The target was the NIF system FeS cluster assembly NifU N-terminal domain-containing protein from Gammaproteobacteria.

Target sequence: MNPYSVRVREYFAEAAHAGDVAGGVSVLVDEQDVCLQFSASAEGDRVGAMRFRARACPHVIAAAEAACAALEGRPAADLIEFSARDLMDNLSVPVEKTGRILVLEDAIRALGQQVATDTGP

Starting binder, a nanobody (each chain numbered sequentially from its first residue): QVQLVESGGGLVQAGGSLRLSCTASGRTFSIIDMAWFRQAPGKEREFLATVLWTSGNAYYMDSVKGRFTISRDKGKNTVYLQMDSLKPEDTAVYYCTAFIYRGNFEDYWGQGTQVTVSS

The predicted pose of the binder on its target:
């Protein structure tokens, strides 16, 4: 069993960060067969809750779950500088789907910019 | 720099039990999942079980399902493997792994702990 294929399967099946953050900031992207929304609350200079909704392949959904698990509770600057490159290998993303992971990366970076703007005094 | 340190290995008679622990330590990291592997002499490394860090949900390979239980303590950054009804074929070095984010995503591996089950 390829451990990366187990990871995609389990993250897809157990997407603990699926949903919305009511009253938070959000970004919606719909391109390259990816319809993806991220939402987040701001807690000072940090991301509080972070959630996603997606209509996309299991690799994108697994990547969204991994990103939320990684970034929840971190400074907004971490979202602005987020790189999804490692997820392409860690989740065994087929070469033809790597563009979808870059769409996800751009969405997260845009979300980070909105969190940073909304937390200004 | 995340380090994983396993403990709890040793010698046990067939039918006995052991509990392995593995603690992740370091500065500023997020755990995504943790898992256990084992490697018997002359064999390839074998995946056993994983636990998703946020939910606590676990997945097991058939070879250990029902005998082994993986669990985690988020506050201690620690994963456990409770091993019951041990058999001589469970003799191996047991490795803990963690999928971790700290500016990038990376799998980390412990050094391993020996489990020996005598007949």
């Amino acid at each position: 069993m390829n451990p990366y294929s187990v990871r995609v399967r389990e993250y897809f099946a157990e997407a603990a960060h699926a949903g919305d953050v009511a009253g938070g900031v959000s970004v919606l992207v719909d391109e390259q067969d990816v319809c993806l929304q991220f939402s987040a609350s701001a807690e000072g200079d940090r991301v509080g809750a972070m959630r996603f909704r997606a209509r996309a392949c299991p690799h994108v959904i697994a990547a969204a779950e991994a990103a939320c698990a990684a970034l929840e509770g971190r400074p907004a600057a971490d979202l602005i500088e987020f790189s999804a490159r490692d997820l392409m290998d860690n989740l065994s993303v087929p070469v033809e789907k790597t563009g979808r992971i870059l769409v996800l990366e751009d969405a997260i970076r845009a979300l980070g910019q909105q969190v940073a703007t909304d937390t200004g005094p | 720099q995340v380090q994983l340190v396993e403990s709890g290995g040793g010698l046990v008679q067939a039918g006995g039990s052991l509990r392995l622990s593995c603690t992740a330590s370091g500065r500023t990291f997020s755990i995504i999942d943790m898992a256990w592997f084992r490697q018997a002499p002359g064999k390839e490394r074998e995946f056993l079980a994983t636990v998703l860090w946020t939910s606590g949900n676990a997945y097991y390979m058939d070879s250990v399902k029902g005998r082994f239980t993986i669990s985690r303590d988020k506050g201690k950054n620690t994963v456990y493997l409770q091993m019951d009804s041990l058999k001589p074929e469970d003799t191996a070095v047991y490795y803990c792994t963690a999928f971790i984010y700290r500016g990038n995503f990376e799998d980390y591996w412990g050094q391993g702990t020996q489990v020996t089950v005598s007949s």

Every structure and every binding outcome below was computed by a model; none was measured.

## Step 1: T28W/D33W/N57Y

Three substitutions went in together, each swapping a small or charged side chain for a large aromatic one. In CDR1, the binder's first variable loop, T28 only grazed target R74, while D33 formed a salt bridge with target R7 and a hydrogen bond to target Y11. In CDR2, N57 hydrogen bonded to target E14 and lay against it. Predicted binding was sharply reduced, and the starting sequence stayed as the working design. The model did not settle on a pose, so there were no new contacts to read. One likely factor is that W33 cannot supply the negative charge that D33 offered R7, but the three changes were not separated.

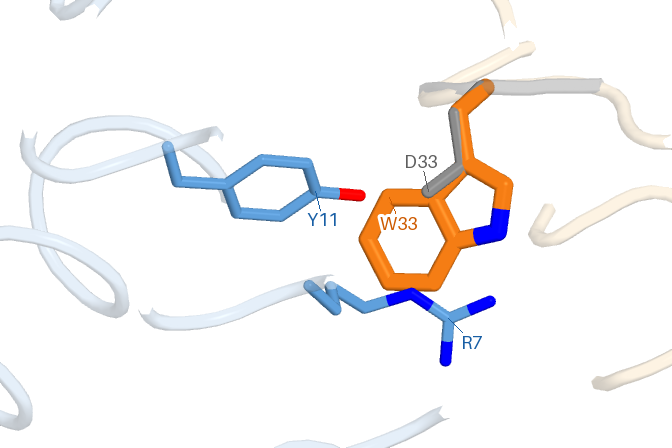
Close-up of D33W laid onto the earlier design's pose, with the old side chain in gray, the new one in orange and target residues R7 and Y11 in blue. Each close-up shows one of several predicted models, with close polar atoms joined by dashes; the text counts only contacts that most of the models share.

## Step 2: F99Q

F99 sits in CDR3, the third variable loop. Its ring lay among target R7, Y11, L87 and N90, a mostly helical patch that mixes greasy and polar side chains. The substitution put a polar, non-aromatic glutamine there. The variant was expected to be a far weaker binder, and F99 was kept. No reliable pose came back, so the contacts of Q99 are unknown. The likely reason is the loss of a broad nonpolar ring from a spot where it had several neighbors to cover.

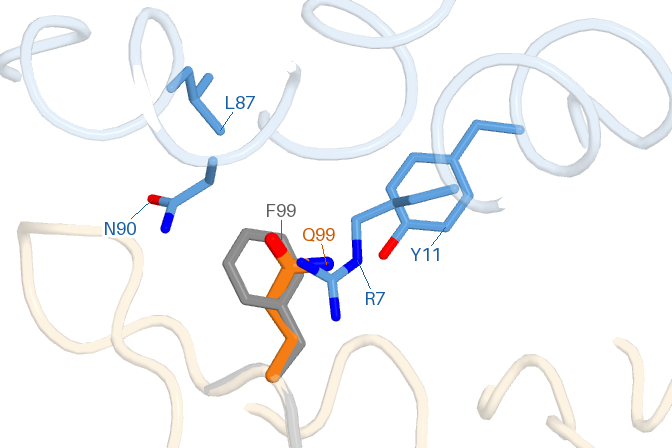
Close-up of F99Q laid onto the earlier design's pose, with target residues R7, Y11, L87 and N90.

## Step 3: F99W

The same CDR3 position was tried again, this time with a larger aromatic. F99 still touched target R7, Y11, L87 and N90 in the working design. With tryptophan, predicted binding was improved, and F99W was carried forward. W99 kept all four neighbors, added packing against target A66 and L91, and formed a hydrogen bond to N90. Elsewhere, the backbone of I32 gained a hydrogen bond to Y11, while L52 lost its packing on E10. Tryptophan probably suits this patch because it is a bigger aromatic surface that can also hydrogen bond.

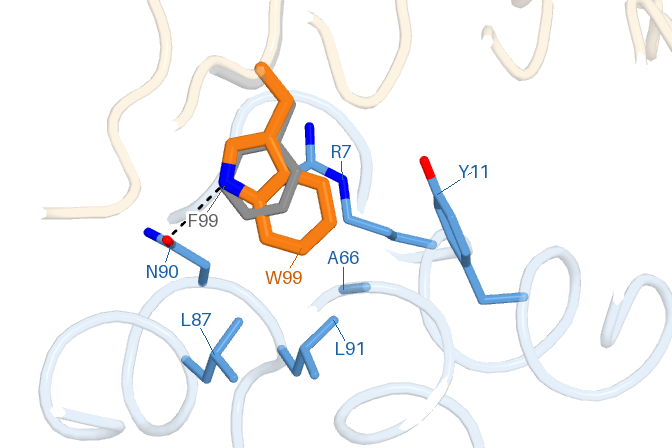
Close-up of F99W with target residues R7, Y11, A66, L87, N90 and L91.

## Step 4: N57D/Y59W/D107S

Two of these substitutions fell in CDR2 and one in CDR3. N57 hydrogen bonded to target E14 and lay against it, Y59 packed on target E10, and D107 held a salt bridge with target R7. Together they made a variant expected to bind far more weakly, so the working design was unchanged. The model gave no trustworthy pose. Charge offers a plausible reason: D57 would bring a negative group toward acidic E14, while S107 would remove the one facing basic R7. How much each change contributed, Y59W included, cannot be told.

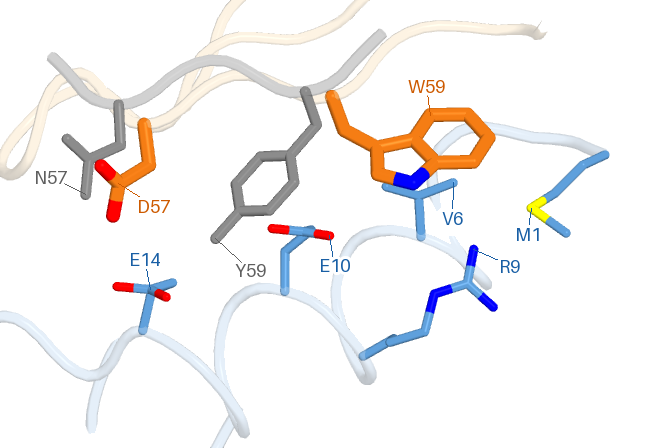
Close-up of Y59W and N57D with target residues M1, V6, R9, E10 and E14.

## Step 5: F105Y

F105, in CDR3, packed on target A66, A70, F82, D86 and L87, and its backbone hydrogen bonded to D86. The substitution kept the aromatic ring and added a hydroxyl group. Predicted binding fell sharply, and F105 stayed. Without a dependable pose, the new contacts could not be read. The added hydroxyl is the only chemical difference, so the likely problem is a polar group, slightly larger than what it replaced, among largely nonpolar neighbors.

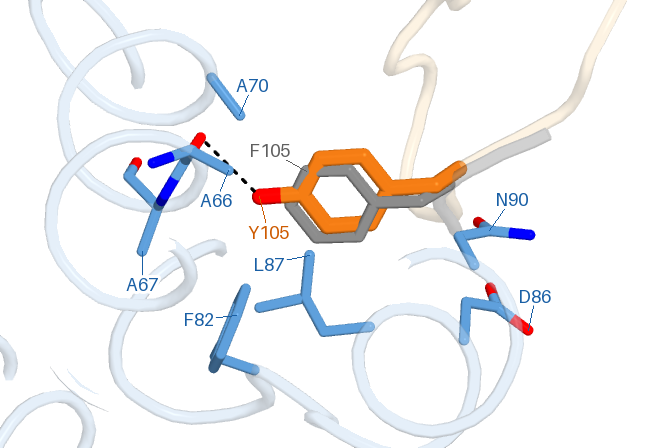
Close-up of F105Y with target residues A66, A67, A70, F82, D86, L87 and N90.

## Step 6: T54S

T54, in CDR2, packed on target H17, in a loop just after the target's first helix. Serine keeps the hydroxyl and drops a methyl group. Predicted binding was essentially unchanged, and with no gain to carry forward, T54 was retained. S54 made only light contact with target A16, H17 and A69, and the side chain of S30 lost its hydrogen bond to R74. The two residues are so alike in size and polarity that a small effect is reasonable, and this edge of the interface may matter less than the CDR3 positions.

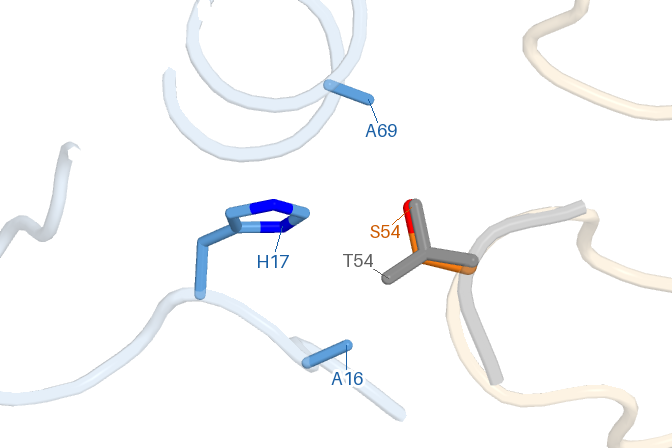
Close-up of T54S with target residues A16, H17 and A69.

## Step 7: D33S/T50D/T54A

D33 in CDR1 was still bound to target R7 by a salt bridge and to Y11 by a hydrogen bond. In CDR2, T50 came only slightly near target E10, and T54 packed on H17. All three were replaced at once. The variant was expected to be a weaker binder, though not drastically so, and none of the substitutions was kept. S33 made only a light contact with Y11, D50 sat close to E10, and A54 skimmed A16 and H17. F47 gained packing on V6 and L52 on E10, but S30 no longer packed on A70. The lost charge pairing with R7 and the new acid beside acidic E10 both fit the result, without showing which counted more.

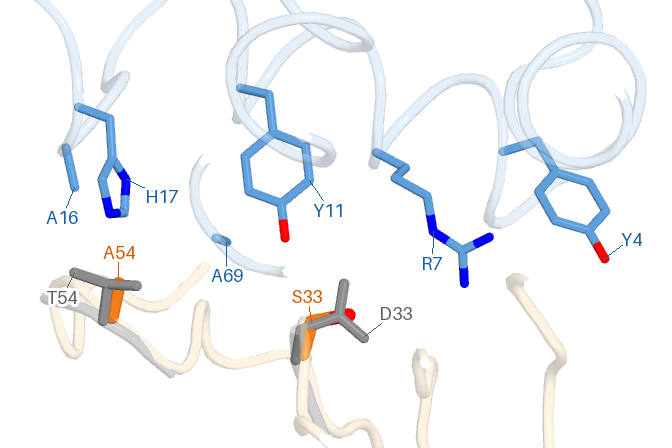
Close-up of D33S and T54A with target residues Y4, R7, Y11, A16, H17 and A69.

## Step 8: F105M

This step returned to F105, whose ring lay against target A66, A70, F82, D86 and L87 while its backbone hydrogen bonded to D86. Methionine is also nonpolar, but flexible and not aromatic. Predicted binding was reduced, plainly but less severely than with tyrosine, so phenylalanine remained. M105 kept F82, D86 and L87 and its backbone now hydrogen bonded to both D86 and N90, but it lost A66 and A70. Y101 gained a hydrogen bond to D78 and packing on it, while S30 lost its bond to R74 and I32 its packing on A66 and A69. A flat ring probably fills this site better than a flexible chain.

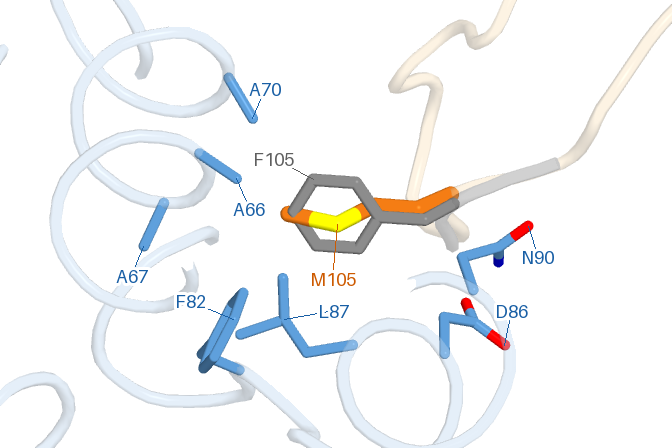
Close-up of F105M with target residues A66, A67, A70, F82, D86, L87 and N90.

## Step 9: W99E

W99, carried forward earlier, covered target R7, Y11, A66, L87, N90 and L91 and hydrogen bonded to N90. Glutamate replaced that aromatic surface with a smaller, negatively charged side chain. The variant was expected to be a far weaker binder, and W99 stayed. The model reached no firm pose. Basic R7 is nearby, yet a possible charge attraction evidently did not make up for the lost aromatic surface in the prediction, in line with the earlier result for glutamine.

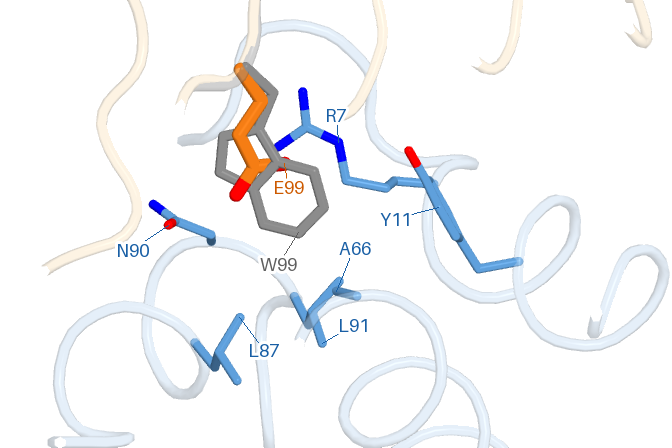
Close-up of W99E laid onto the earlier design's pose, with target residues R7, Y11, A66, L87, N90 and L91.

## Step 10: I32L/D33N/Y59K

In CDR1, I32 packed on target Y11, A66, A69 and A70, with a backbone hydrogen bond to Y11, and D33 held its salt bridge with R7 and hydrogen bond to Y11. In CDR2, Y59 packed on E10. Predicted binding was improved, and all three substitutions entered the working design. L32 kept the backbone bond and its packing on A69 and A70. N33 only lightly touched R7 and Y11, and K59 only lightly touched E10. F37 lost its packing on P3, and W99 its packing on L91. These contacts look poorer, not richer, so they do not explain the gain, and it cannot be assigned to any one change.

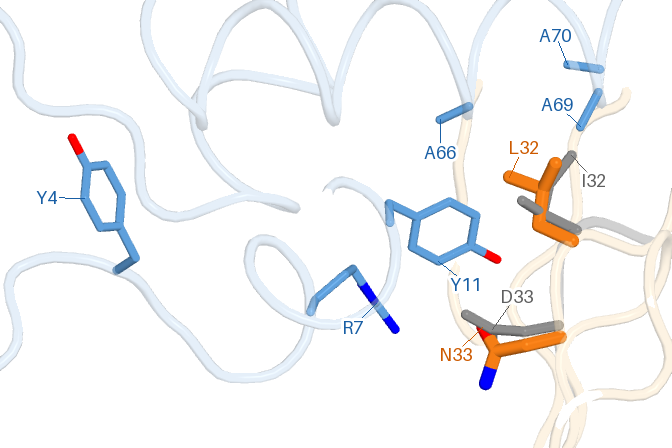
Close-up of I32L and D33N with target residues Y4, R7, Y11, A66, A69 and A70.

## Step 11: L32Y/T54Y/N104G

L32 now packed on target A69 and A70 and hydrogen bonded to Y11 through its backbone. T54 packed on A16 and H17, and N104 in CDR3 just reached D86. The substitutions introduced two large aromatics and one glycine. Predicted binding dropped sharply, and the working design kept its leucine, threonine and asparagine. No settled pose was available. Tyrosine is bulkier and more polar than leucine, which may not suit the small alanines near position 32, but the other two changes could also have contributed.

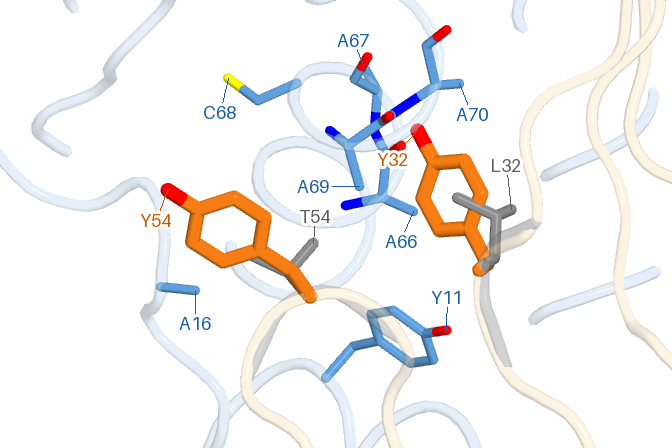
Close-up of L32Y and T54Y laid onto the earlier design's pose, with target residues Y11, A16, A66, A67, C68, A69 and A70.

## Step 12: L32V/S55L/R102K

L32 again started from its contacts with target Y11, A69 and A70. S55, in CDR2, hydrogen bonded to E14 through both its backbone and its side chain, and R102, in CDR3, lightly touched R74. The triple variant was expected to be a much weaker binder and was set aside. V32 packed only on Y11, L55 packed on A16 instead of bonding to E14, and K102 touched R74 as lightly as R102 had. Leucine's side chain cannot hydrogen bond as serine's can, a likely part of the loss, though the shorter valine may have mattered as well.

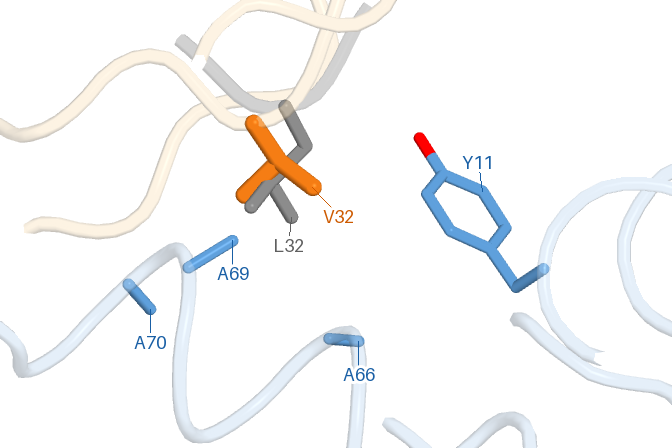
Close-up of L32V with target residues Y11, A66, A69 and A70.

## Step 13: N33D/K59Y/D107N

Two substitutions restored earlier residues: D33 in place of N33, which barely met target R7 and Y11, and Y59 in place of K59, which scarcely met E10. The third was new: D107, in CDR3, had a salt bridge with R7 and became asparagine. Predicted binding was improved, and all three were carried forward. D33 regained its salt bridge with R7 and its hydrogen bond to Y11, and Y59 packed on E10 again. N107 hydrogen bonded to Y4 and R7 and packed on Y4. Packing also appeared from F37 and F47 on P3 and from W99 on L91, while S30 lost A70. The restored charge pair probably helped, but the share due to D107N is unknown.

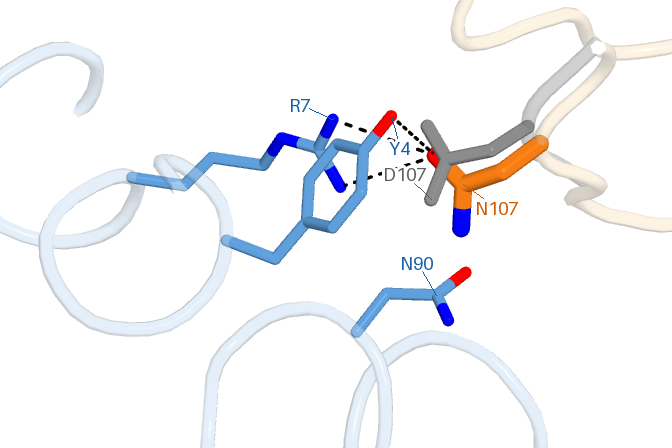
Close-up of D107N with target residues Y4, R7 and N90.

## Step 14: L52E

L52, in CDR2, packed on target E10, Y11 and E14, along one face of the first helix. The substitution exchanged a nonpolar side chain for an acidic one. The variant was expected to be a far weaker binder, so L52 stayed. E52 kept only its packing on Y11, and S55 lost a hydrogen bond to E14, although Y59 gained packing on V6. The likely reason is charge: a negative side chain was placed in a spot bordered by two negative target residues.

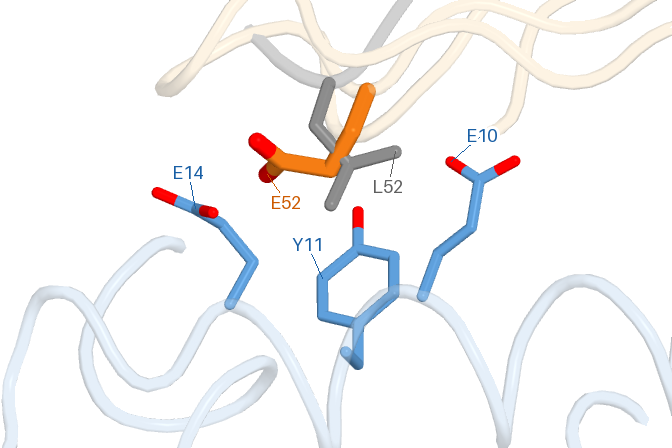
Close-up of L52E with target residues E10, Y11 and E14.

## Step 15: S30V

S30, in CDR1, hydrogen bonded to target R74 at the edge of the interface. Valine is similar in size but nonpolar. Predicted binding was about the same, and S30 was kept. V30 lost the hydrogen bond and lightly touched A69, A70 and R74, while T54 lost its packing on A16 and H17. Despite those losses the prediction hardly moved, which suggests that the bond to R74 contributed little.

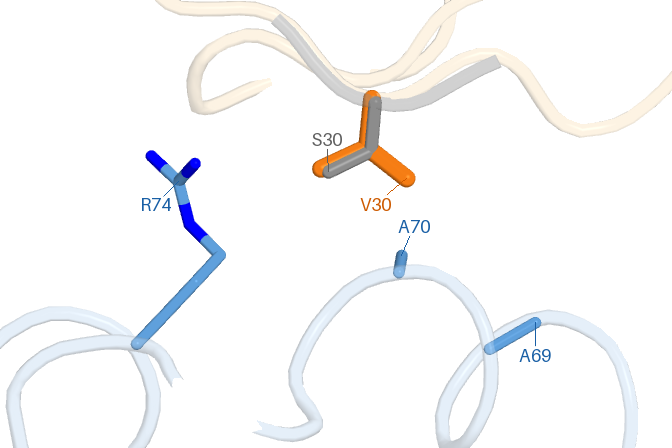
Close-up of S30V with target residues A69, A70 and R74.

## Step 16: F29Y/L32V/N107Y

F29, in CDR1, only brushed target R74. L32 packed on A69 and A70 with its backbone bonded to Y11, and N107 hydrogen bonded to Y4 and R7 while packing on Y4. Predicted binding was sharply reduced, and the working design stayed as it was. Y29 made no steady contact, V32 packed on A66 alone, and Y107 packed on P3 and Y4 without the hydrogen bonds. S30 gained packing on A70 and F105 on A66, but F47 lost P3, L52 lost E10 and S55 lost a hydrogen bond to E14. Losing N107's polar contacts may have hurt, though the step does not isolate it.

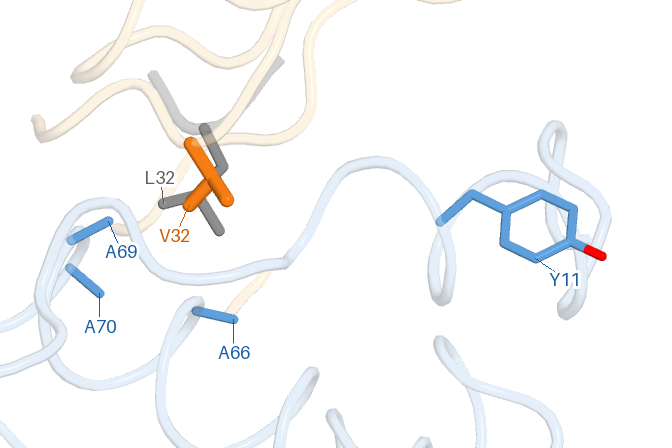
Close-up of L32V with target residues Y11, A66, A69 and A70.

## Step 17: N107L

Here position 107 was changed alone. N107 hydrogen bonded to target Y4 and R7 and packed on Y4; leucine is close in size but has no polar group. The variant was expected to bind far more weakly, and N107 remained. L107 still packed on Y4 but made neither hydrogen bond, and T54 lost its packing on A16 and W99 on L91. With size so similar, the loss of polarity beside charged R7 is the likeliest reason.

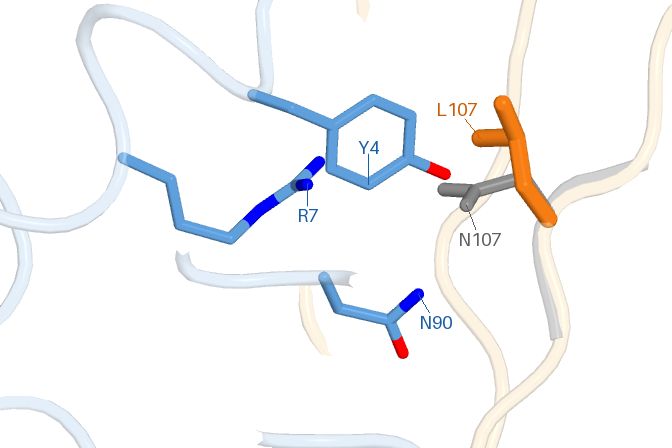
Close-up of N107L with target residues Y4, R7 and N90.

## Step 18: N57R

N57, in CDR2, hydrogen bonded to target E14. Arginine is longer and positively charged, and this part of the target's first helix carries both E10 and E14. Predicted binding was improved, and N57R joined the working design. R57 formed a salt bridge with E10 in place of the bond to E14, and Y59 gained packing on V6. The likely reason is simple charge matching between a basic side chain and an acidic stretch of the target.

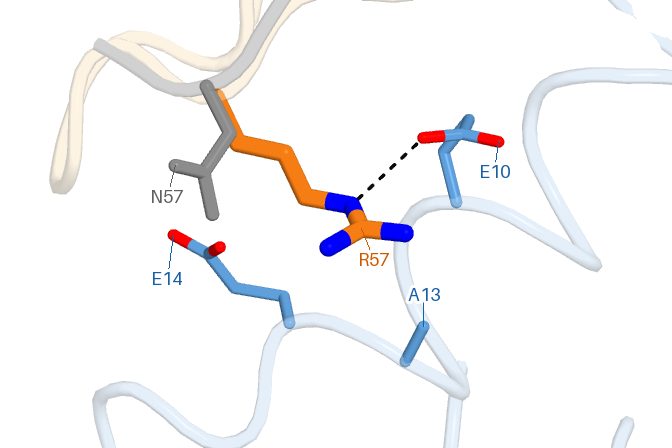
Close-up of N57R with target residues E10, A13 and E14.

## Step 19: R57N/W99E/R102N

This step reversed the arginine at 57, with its salt bridge to target E10, and replaced W99, which covered R7, Y11, A66, L87, N90 and L91 and hydrogen bonded to N90. It also changed R102, which lightly touched R74. Predicted binding was sharply reduced, and the working design stood. The binder was modelled in a different pose, where E99 formed salt bridges with target K97 and R100 while N57 and N102 had no steady contact. Glutamate probably favored basic partners elsewhere over the largely nonpolar patch that W99 had covered, but the shift belongs to all three changes together.

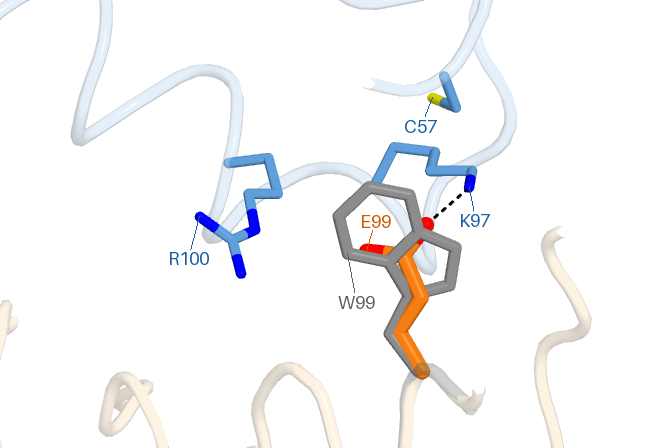
Close-up of W99E, with the old binder laid onto the new pose, and target residues C57, K97 and R100.

## The final design

The overall best was the design from step 18, which differs from the start by I32L, N57R, F99W and D107N. It is expected to be a far stronger binder than the starting nanobody.

Final binder sequence: QVQLVESGGGLVQAGGSLRLSCTASGRTFSILDMAWFRQAPGKEREFLATVLWTSGRAYYMDSVKGRFTISRDKGKNTVYLQMDSLKPEDTAVYYCTAWIYRGNFENYWGQGTQVTVSS

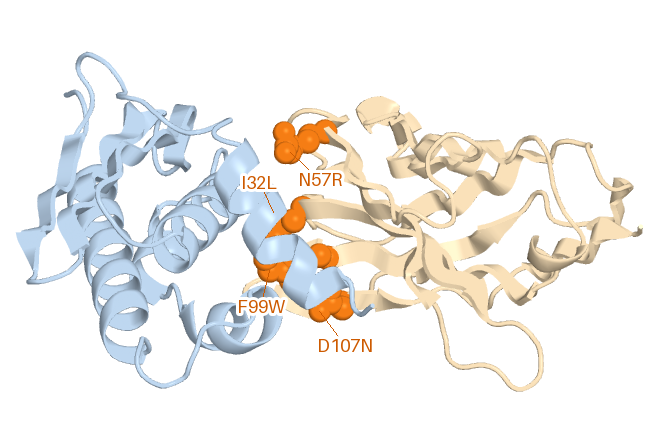
The whole final complex, with the target in pale blue, the binder in pale orange and the side chains that differ from the start as orange spheres.

## What this target wants from a binder

The predictions favor a large aromatic at binder position 99, set against target R7, Y11, A66, L87, N90 and L91. Tryptophan did better than phenylalanine, while glutamine and glutamate each failed when tried alone. Position 105 favors phenylalanine itself, near A70, F82, D86 and L87: both an added hydroxyl and a flexible methionine lowered the prediction.

Along the target's first helix, charge is the guide. Position 57 favors arginine, which can pair with E10, and position 52 favors leucine, since an acid there sat badly between E10 and E14. Acids at positions 50 and 57 appeared only in weaker combinations, consistent with the same caution.

Position 107 favors a polar side chain near R7, and leucine alone was a costly exchange. Asparagine is the best-supported choice, although its advantage over aspartate was never isolated. D33 pairs well with R7 in the final model, yet asparagine there was also part of an improved combination, so aspartate looks favorable but not proven essential. Leucine at 32 came in with other changes, and valine and tyrosine there were tried only within weaker groups, so that preference is tentative.

Positions 30 and 54 appear more forgiving, as S30V and T54S changed little. Effort is better spent on the aromatic contacts of CDR3 and on matching charge to R7 and E10.